Q: The target is a bacterial HNH endonuclease, or possibly one domain of it: MTTTTSDFRNELIRLLAKAQEFGFIAVDINAGQIHRRVGDYPGKDHRMPACCAAMLGTMTLDDEIVVQPPSGKGARLTIRYRLPRPPVK

The starting binder is an antibody Fv: VH: QVQLVQSGAEVRKPGASVTVSCKTSGYTFTFFEMVWVRQAPGQGLEWMGVINPYKGKAYFAQKFKGRVTLTRDTSTSTVFMELSSLRSDDTAIYYCARLYLVLDDDLPYQYIDFWGQGTLVTVSS VL: DIVMTQSPLSLPVTPGEAASISCRSSQSLVNNFGINALDWYLQKPGQSPQLLIYLASRRYTGVPHRFSGSGSGTEFTLKISRVEAEDVGVYYCMQSINGRTFGQGTKVEIK

Predicted starting complex, target first:
């Protein structure tokens, strides 16, 4: 019942893979967008900090933050991810 | 502020080559592909090709294969378009433009969001 | 080769009137993801083109709500509910399912 950081990470990975398969060289991902797809957002069961943690934890040095919310963990968080995602070395 | 600033107008004779530069600012250069579009006097828009500035790989409209080369210099955030074997019907305004990437409701798409000011290339004998 | 056909090519309007521009493609613009790869651009006099509508119907950031796009497959329409003086220029549709092809343009002007 409770959404987790892993649930948000899995959705992020799915979106990145879709963008990569389409041929994108980068993609902007918004935290509010991910949370609405995975959990009840907007709503009382918000897990926005877990969503933002998944997004930030997936970043590499080749990625950049486009919109930084004041708390660092708000629904406006938007990260630009470079594609293709680098392989694990 | 995203800006695409192109080099100035050029005049060439048939058979020559021309290079138009497009210097970018206001964003990280290598995150966005760059398209080139031209417009002959009194005519519509015609797509020429696209370059991936991160890897340097380019793709061209069939009409221009063999005559157009797209390159970039990441240290100056600049794309270069070279058109060779010029003909009088190559007289046009040449635009660089940025492809922006979206996942709109989980739908991957690209659209052109910013354009350079255009560069007039005149080919006359 | 995808051919993009616009009509009308010239569209004089009285300020405050509605305007409607048609764009037809020789092939379906629905890609493998179910997306209509059709955009609308406006080129105002003496300016570079600017994006109005993407994905057939979605307004680009800052585009006034008087602009709307519709259609799917091979038939698309751009509507301007109440034309203003600043809306004059040439409107282009563009497909992006296979390369990129612009329509020939529709010149909108105040009469």
């Amino acid at each position: 019942m409770t959404t987790t950081t892993s649930d948000f990470r899995n959705e992020l990975i799915r979106l990145l893979a879709k963008a990569q398969e389409f041929g994108f060289i980068a993609v902007d991902i918004n935290a509010g967008q991910i949370h609405r797809r995975v959990g009840d957002y907007p709503g009382k069961d918000h897990r926005m900090p877990a969503c933002c943690a998944a997004m930030l934890g997936t970043m590499t040095l080749d990625d950049e933050i486009v919109v930084q919310p004041p708390s660092g963990k708000g629904a406006r968080l938007t990260i630009r991810y470079r594609l293709p995602r680098p392989p694990v070395k | 502020q995203v800006q695409l600033v192109q080099s100035g107008a050029e005049v060439r004779k048939p058979g020559a080559s021309v290079t138009v530069s497009c210097k970018t600012s206001g964003y990280t250069f290598t995150f966005f592909e760059m398209v080139w579009v031209r417009q002959a006097p009194g005519q519509g828009l015609e797509w020429m090709g696209v370059i991936n500035p991160y890897k340097g790989k380019a793709y061209f409209a069939q009409k221009f294969k063999g005559r157009v080369t797209l390159t970039r210099d990441t240290s100056t955030s600049t794309v270069f378009m070279e058109l060779s074997s010029l003909r009088s019907d190559d007289t046009a305004i040449y635009y660089c433009a940025r492809l922006y990437l979206v996942l709109d409701d989980d739908l991957p798409y690209q659209y052109i969001d910013f354009w350079g000011q255009g560069t007039l290339v005149t080919v006359s004998s | 080769d995808i051919v993009m056909t616009q009509s009308p090519l010239s569209l004089p309007v009285t300020p405050g009137e509605a305007a409607s521009i048609s764009c037809r493609s020789s092939q379906s613009l629905v890609n493998n993801f179910g997306i209509n790869a059709l955009d609308w651009y406006l080129q105002k006099p003496g300016q570079s083109p600017q994006l109005l509508i993407y994905l057939a119907s979605r307004r680009y950031t800052g585009v006034p709500h008087r602009f709307s796009g519709s259609g799917s497959g091979t038939e698309f329409t751009l509507k301007i509910s109440r034309v203003e003086a600043e809306d004059v220029g040439v409107y282009y549709c563009m497909q992006s399912i296979n390369g990129r092809t612009f329509g020939q343009g529709t010149k909108v002007e105040i009469k």

Where do they meet?

A: With each chain numbered sequentially, heavy-chain CDR-H1 lies against the target's strand residues A26, E64, R80 and R82. CDR-H3 reaches across target F24 to the helical residues R14, L15, K18, F22 and R37. CDR-H2 touches target I25 and R82, and light-chain CDR-L1 touches F22. All structures and binding effects are computed rather than measured, and may be mistaken.

Q: What happens with heavy-chain T28R/L103I/P108D?

A: T28 hydrogen-bonds to target E64. L103 touches target L15, V27 and Q33, and P108 rests against K18, F22 and F24. Predicted binding is much weaker, with no reliable pose, so the starting design remains the baseline. A charge beside two aromatic rings may be costly, but no single mutation can be blamed.

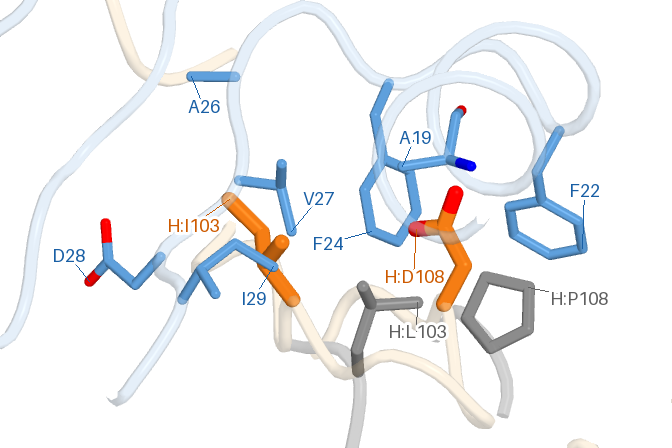
Heavy-chain L103I/P108D laid onto the baseline pose near target F22, F24 and V27, with old side chains gray, new ones orange and target residues blue. The close-ups each come from a single predicted structure, whose polar contacts are dashed; the discussion ignores those that don't recur across predictions.

Q: And heavy-chain P108M?

A: Replacing that same proline with methionine comes out ahead in the prediction and becomes the baseline. M108 keeps target K18 and F24, gives up F22, and reaches L15 and A19. Its long, flexible, nonpolar side chain probably fills this patch better.

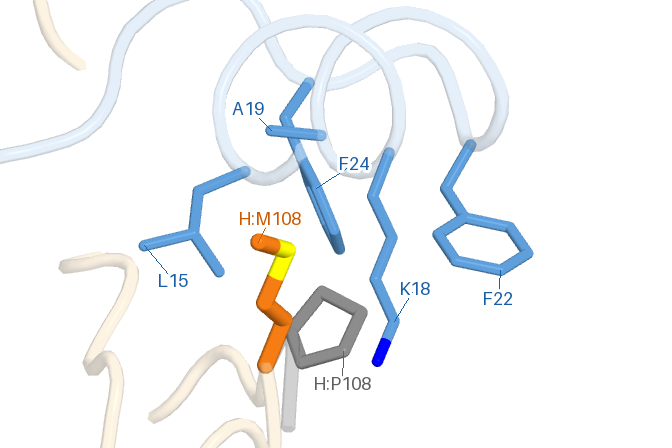
Heavy-chain P108M among target L15, K18, A19, F22 and F24.

Q: What does heavy-chain N52T do?

A: N52 lies against target I25. The modelled interaction gets far weaker, and asparagine stays. No dependable pose emerges, and the original contact does not explain so large an effect.

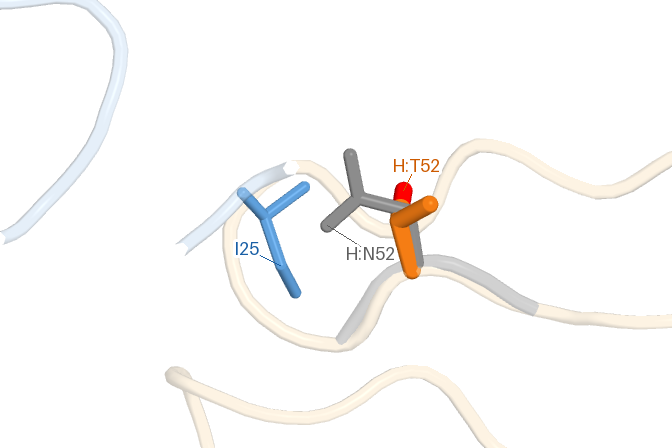
Heavy-chain N52T laid onto the baseline pose beside target I25.

Q: How about heavy-chain F31S/Q110H?

A: F31 sits among target A26, E64, R80 and R82, while Q110 touches target F24. The variant falls far behind in the prediction and is dropped. Its placement is uncertain, though serine plausibly leaves bare much of the surface the ring covers.

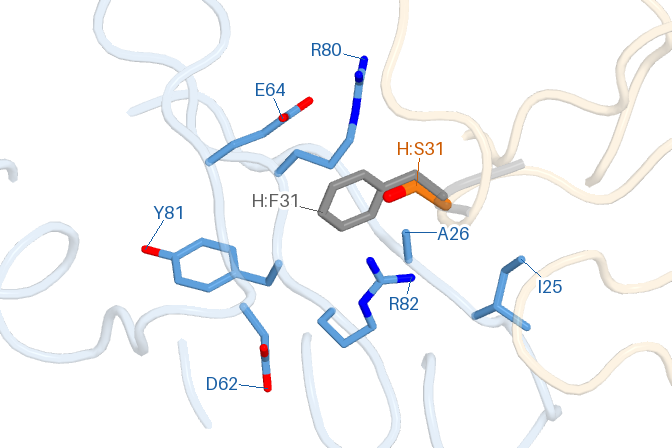
Heavy-chain F31S laid onto the baseline pose near target A26, E64, R80 and R82.

Q: And heavy-chain F31L/L101I?

A: This changes the same ring along with L101, which touches target F24 and V27. Predicted binding is again much weaker, and neither mutation is kept. There is no trustworthy pose, but both replacements are hydrophobic, suggesting that shape matters at one or both positions.

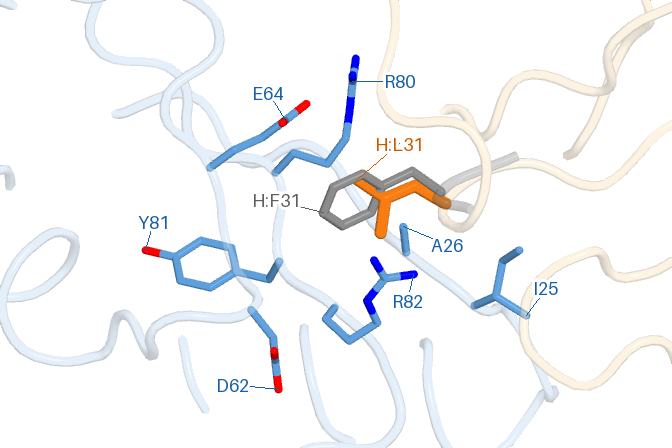
Heavy-chain F31L laid onto the baseline pose near target A26, R80 and R82.

Q: What comes of heavy-chain T30N/F31W/Q110H?

A: T30 hydrogen-bonds to target R82, beside the F31 site, and Q110 meets target F24. The variant is predicted to bind far more weakly and is set aside. It cannot be placed with confidence. Tryptophan may be too bulky, although either companion mutation could be responsible.

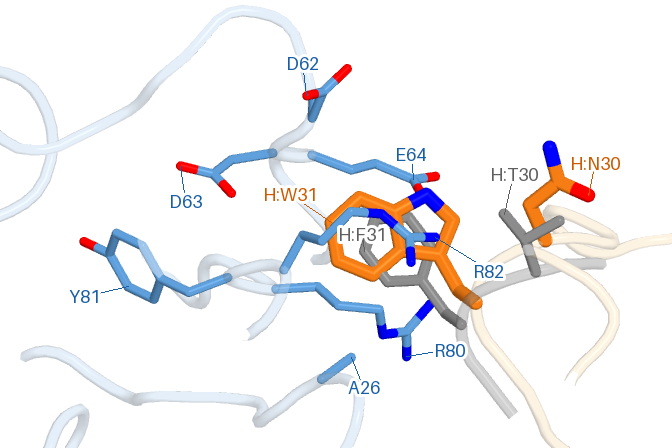
Heavy-chain T30N/F31W near target E64, R80 and R82.

Q: What about heavy-chain T28G/L101F?

A: T28 bonds to target E64, and L101 contacts F24 and V27. Predicted binding is about the same, so the baseline holds. Glycine loses the bond, while F101 spreads over target F24, A26, V27, D28 and R80. Heavy-chain Y100 loses its hold on target D28, and heavy-chain Y54 gains a hydrogen bond to D62. The gains and losses may cancel.

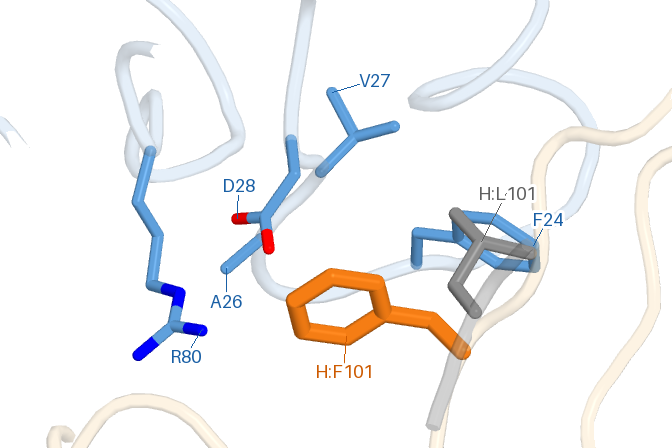
Heavy-chain L101F with target F24, A26, V27, D28 and R80.

Q: How does heavy-chain Y100P/L101R/D106F fare?

A: Y100 hydrogen-bonds to target D28, L101 touches F24 and V27, and D106 forms salt bridges with target R14, K18 and R37. The modelled interaction gets much weaker, and the variant is discarded. P100 loses D28, R101 keeps only F24, and F106 merely leans on R37. Losing so much polar pairing is a likely cause.

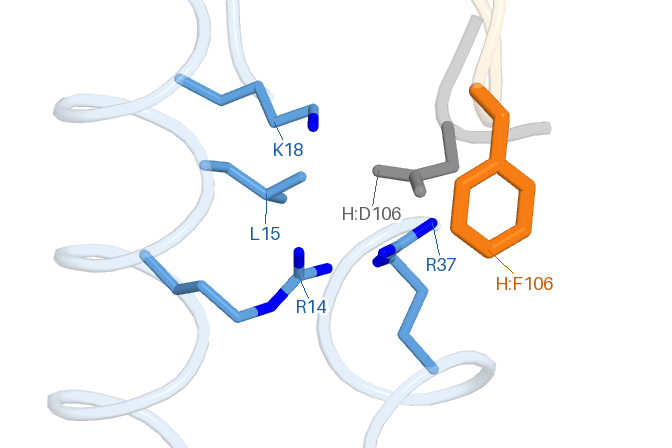
Heavy-chain D106F near target R14, L15, K18 and R37.

Q: And heavy-chain L101S/L103I?

A: L101 touches target F24 and V27. In this baseline L103 touches target L15 and Q33, with a backbone hydrogen bond to Q33. Predicted binding is stronger, and both mutations join P108M. S101 retains F24, while I103 keeps L15 and the bond and picks up V27. The loop may settle better with isoleucine taking over that contact, though neither mutation is tested alone.

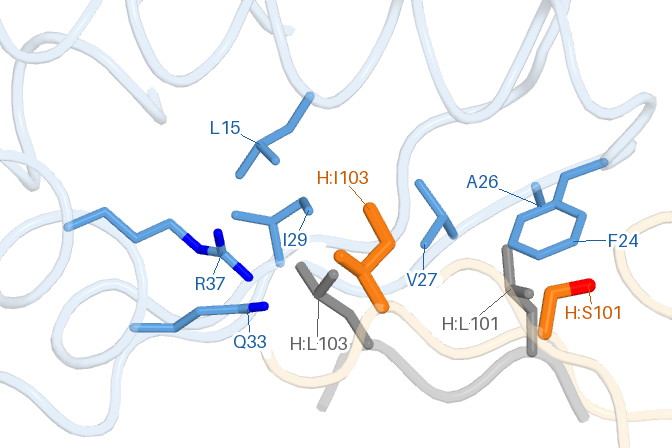
Heavy-chain L101S/L103I with target L15, F24, V27 and Q33.

Q: What does heavy-chain F31Y/D106N give?

A: F31 now touches target D63 as well as its earlier partners, and D106 pairs with target R14, K18 and R37. The variant comes out behind in the prediction and is not kept. Y31 preserves most ring contacts and hydrogen-bonds to the backbone of target D62, but N106 makes no lasting contact. The missing negative charge is the likelier cause.

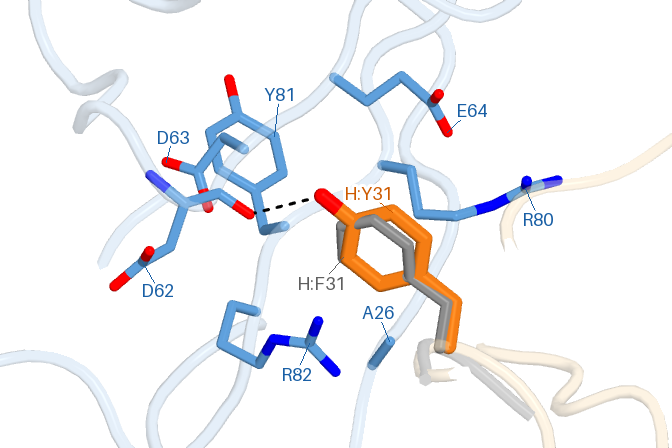
Heavy-chain F31Y near target D62, E64, R80 and R82.

Q: How about heavy-chain F32M/V102L?

A: F32 lies against target R80, and V102 only grazes F24. The prediction is essentially unchanged, as is the baseline. Both replacements reproduce the old contacts, suggesting some tolerance here. Heavy-chain D105 gains a salt bridge to target R37 without evident net benefit.

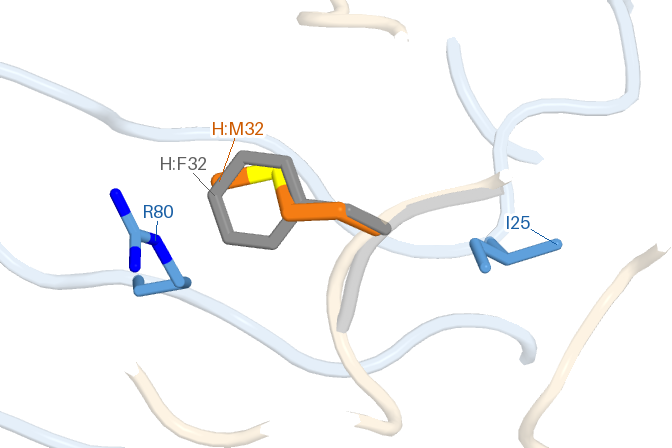
Heavy-chain F32M beside target I25 and R80.

Q: What about heavy-chain F31E with light-chain F33L?

A: Heavy-chain F31 occupies its site by target R80 and R82, and light-chain F33 touches target F22. Predicted binding is far weaker, with no settled pose, so both rings stay. Glutamate might seem suited to the arginines, but target D63 and E64 are also close and could repel it.

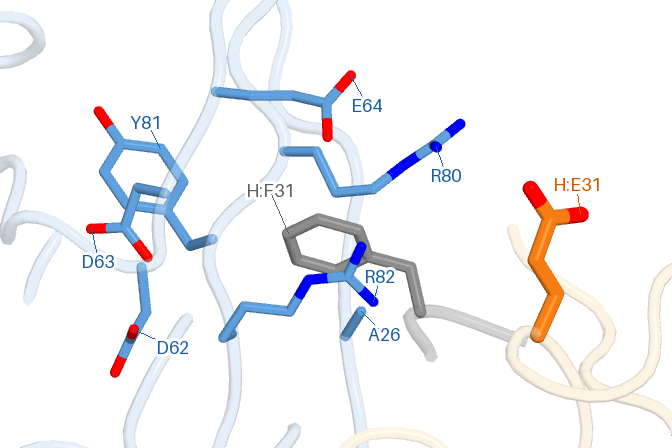
Heavy-chain F31E near target D63, E64, R80 and R82.

Q: And heavy-chain F31D/D106Q?

A: These replace that same heavy-chain ring and the partner of target R14, K18 and R37. The variant lands far behind in the prediction and is dropped. Its geometry is unreliable, but removing both the aromatic packing and the salt bridges could account for the result.

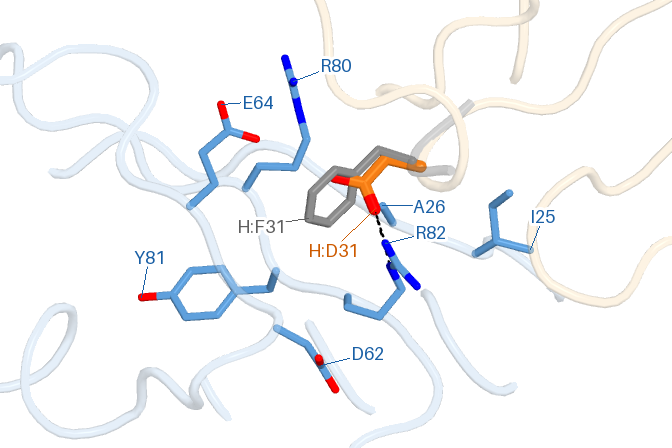
Heavy-chain F31D near target A26, E64, R80 and R82.

Q: What happens with heavy-chain N52P?

A: N52 touches target I25. The modelled interaction holds about level, and the baseline stays. P52 loses I25, but neighbouring heavy-chain P53 picks it up, perhaps compensating. Heavy-chain Y54 also loses target R82. Asparagine itself thus seems dispensable, despite the threonine result.

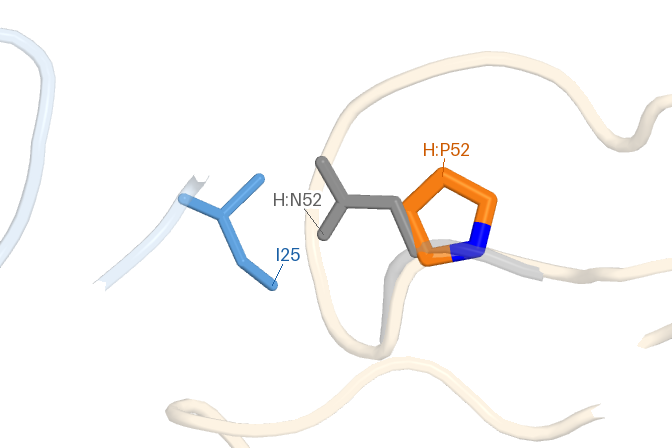
Heavy-chain N52P beside target I25.

Q: How does heavy-chain F31Y/D106R compare?

A: F31 again starts among target A26, D63, E64, R80 and R82, and D106 faces the basic cluster. This variant is predicted to bind much more weakly and is rejected. Y31 makes the same contacts as in F31Y/D106N, while R106 puts positive charge near target R14 and R37. The two variants differ only at 106, so repulsion probably explains the larger drop.

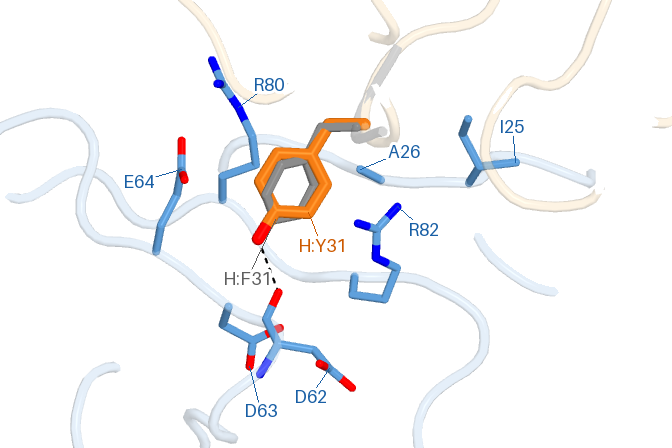
Heavy-chain F31Y with target A26, D62, E64, R80 and R82.

Q: And heavy-chain D105G/L107G with light-chain F33Q?

A: Heavy-chain D105 only brushes target R37, L107 has no stable contact, and light-chain F33 rests on target F22. The modelled interaction gets stronger, and all three mutations enter the baseline. G105 makes a backbone hydrogen bond to R37, G107 still has no stable contact, and light-chain Q33 keeps F22. Glycines flanking heavy-chain D106 may help the loop fit the basic cluster, but the contributions cannot be separated.

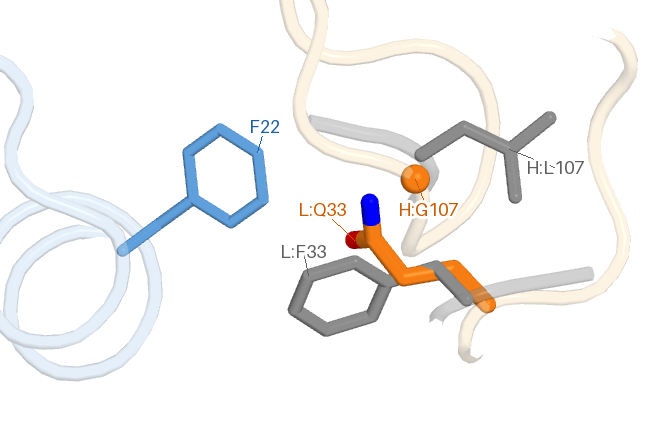
Light-chain F33Q and heavy-chain L107G, shown with target F22.

Q: Which design is best overall?

A: The one carrying heavy-chain L101S/L103I/D105G/L107G/P108M and light-chain F33Q. It has a confidently modelled interface and is predicted to bind far more tightly than the start: VH: QVQLVQSGAEVRKPGASVTVSCKTSGYTFTFFEMVWVRQAPGQGLEWMGVINPYKGKAYFAQKFKGRVTLTRDTSTSTVFMELSSLRSDDTAIYYCARLYSVIDGDGMYQYIDFWGQGTLVTVSS VL: DIVMTQSPLSLPVTPGEAASISCRSSQSLVNNQGINALDWYLQKPGQSPQLLIYLASRRYTGVPHRFSGSGSGTEFTLKISRVEAEDVGVYYCMQSINGRTFGQGTKVEIK

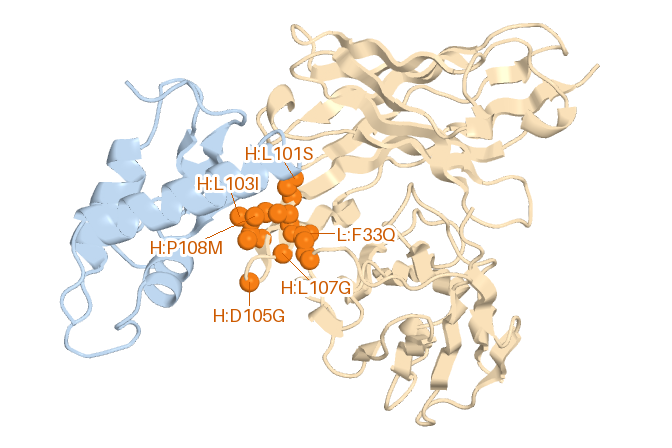
The whole final complex, with the target pale blue, the binder pale orange and side chains that differ from the start as orange spheres.

Q: What does this target want from a binder?

A: The predictions favor two apparent anchors: phenylalanine at heavy-chain 31 against target A26, E64, R80 and R82, and aspartate at heavy-chain 106 facing target R14, K18 and R37. Every variant changing either falls behind, although each carries other mutations too.

Between them, the predictions favor methionine at heavy-chain 108, on target K18, A19, F22 and F24. They also favor isoleucine at heavy-chain 103, on target L15 and V27, paired with a small serine at 101. Glycines around heavy-chain D106 do well together with light-chain Q33. Heavy-chain T28, T30 and Y100 supply hydrogen bonds to target E64, R82 and D28, respectively.

The predictions argue against neutralizing or reversing the charge at heavy-chain 106, against small or acidic residues at 31, and against threonine at 52. Extra contacts alone, as with heavy-chain F101, need not strengthen predicted binding when others are lost.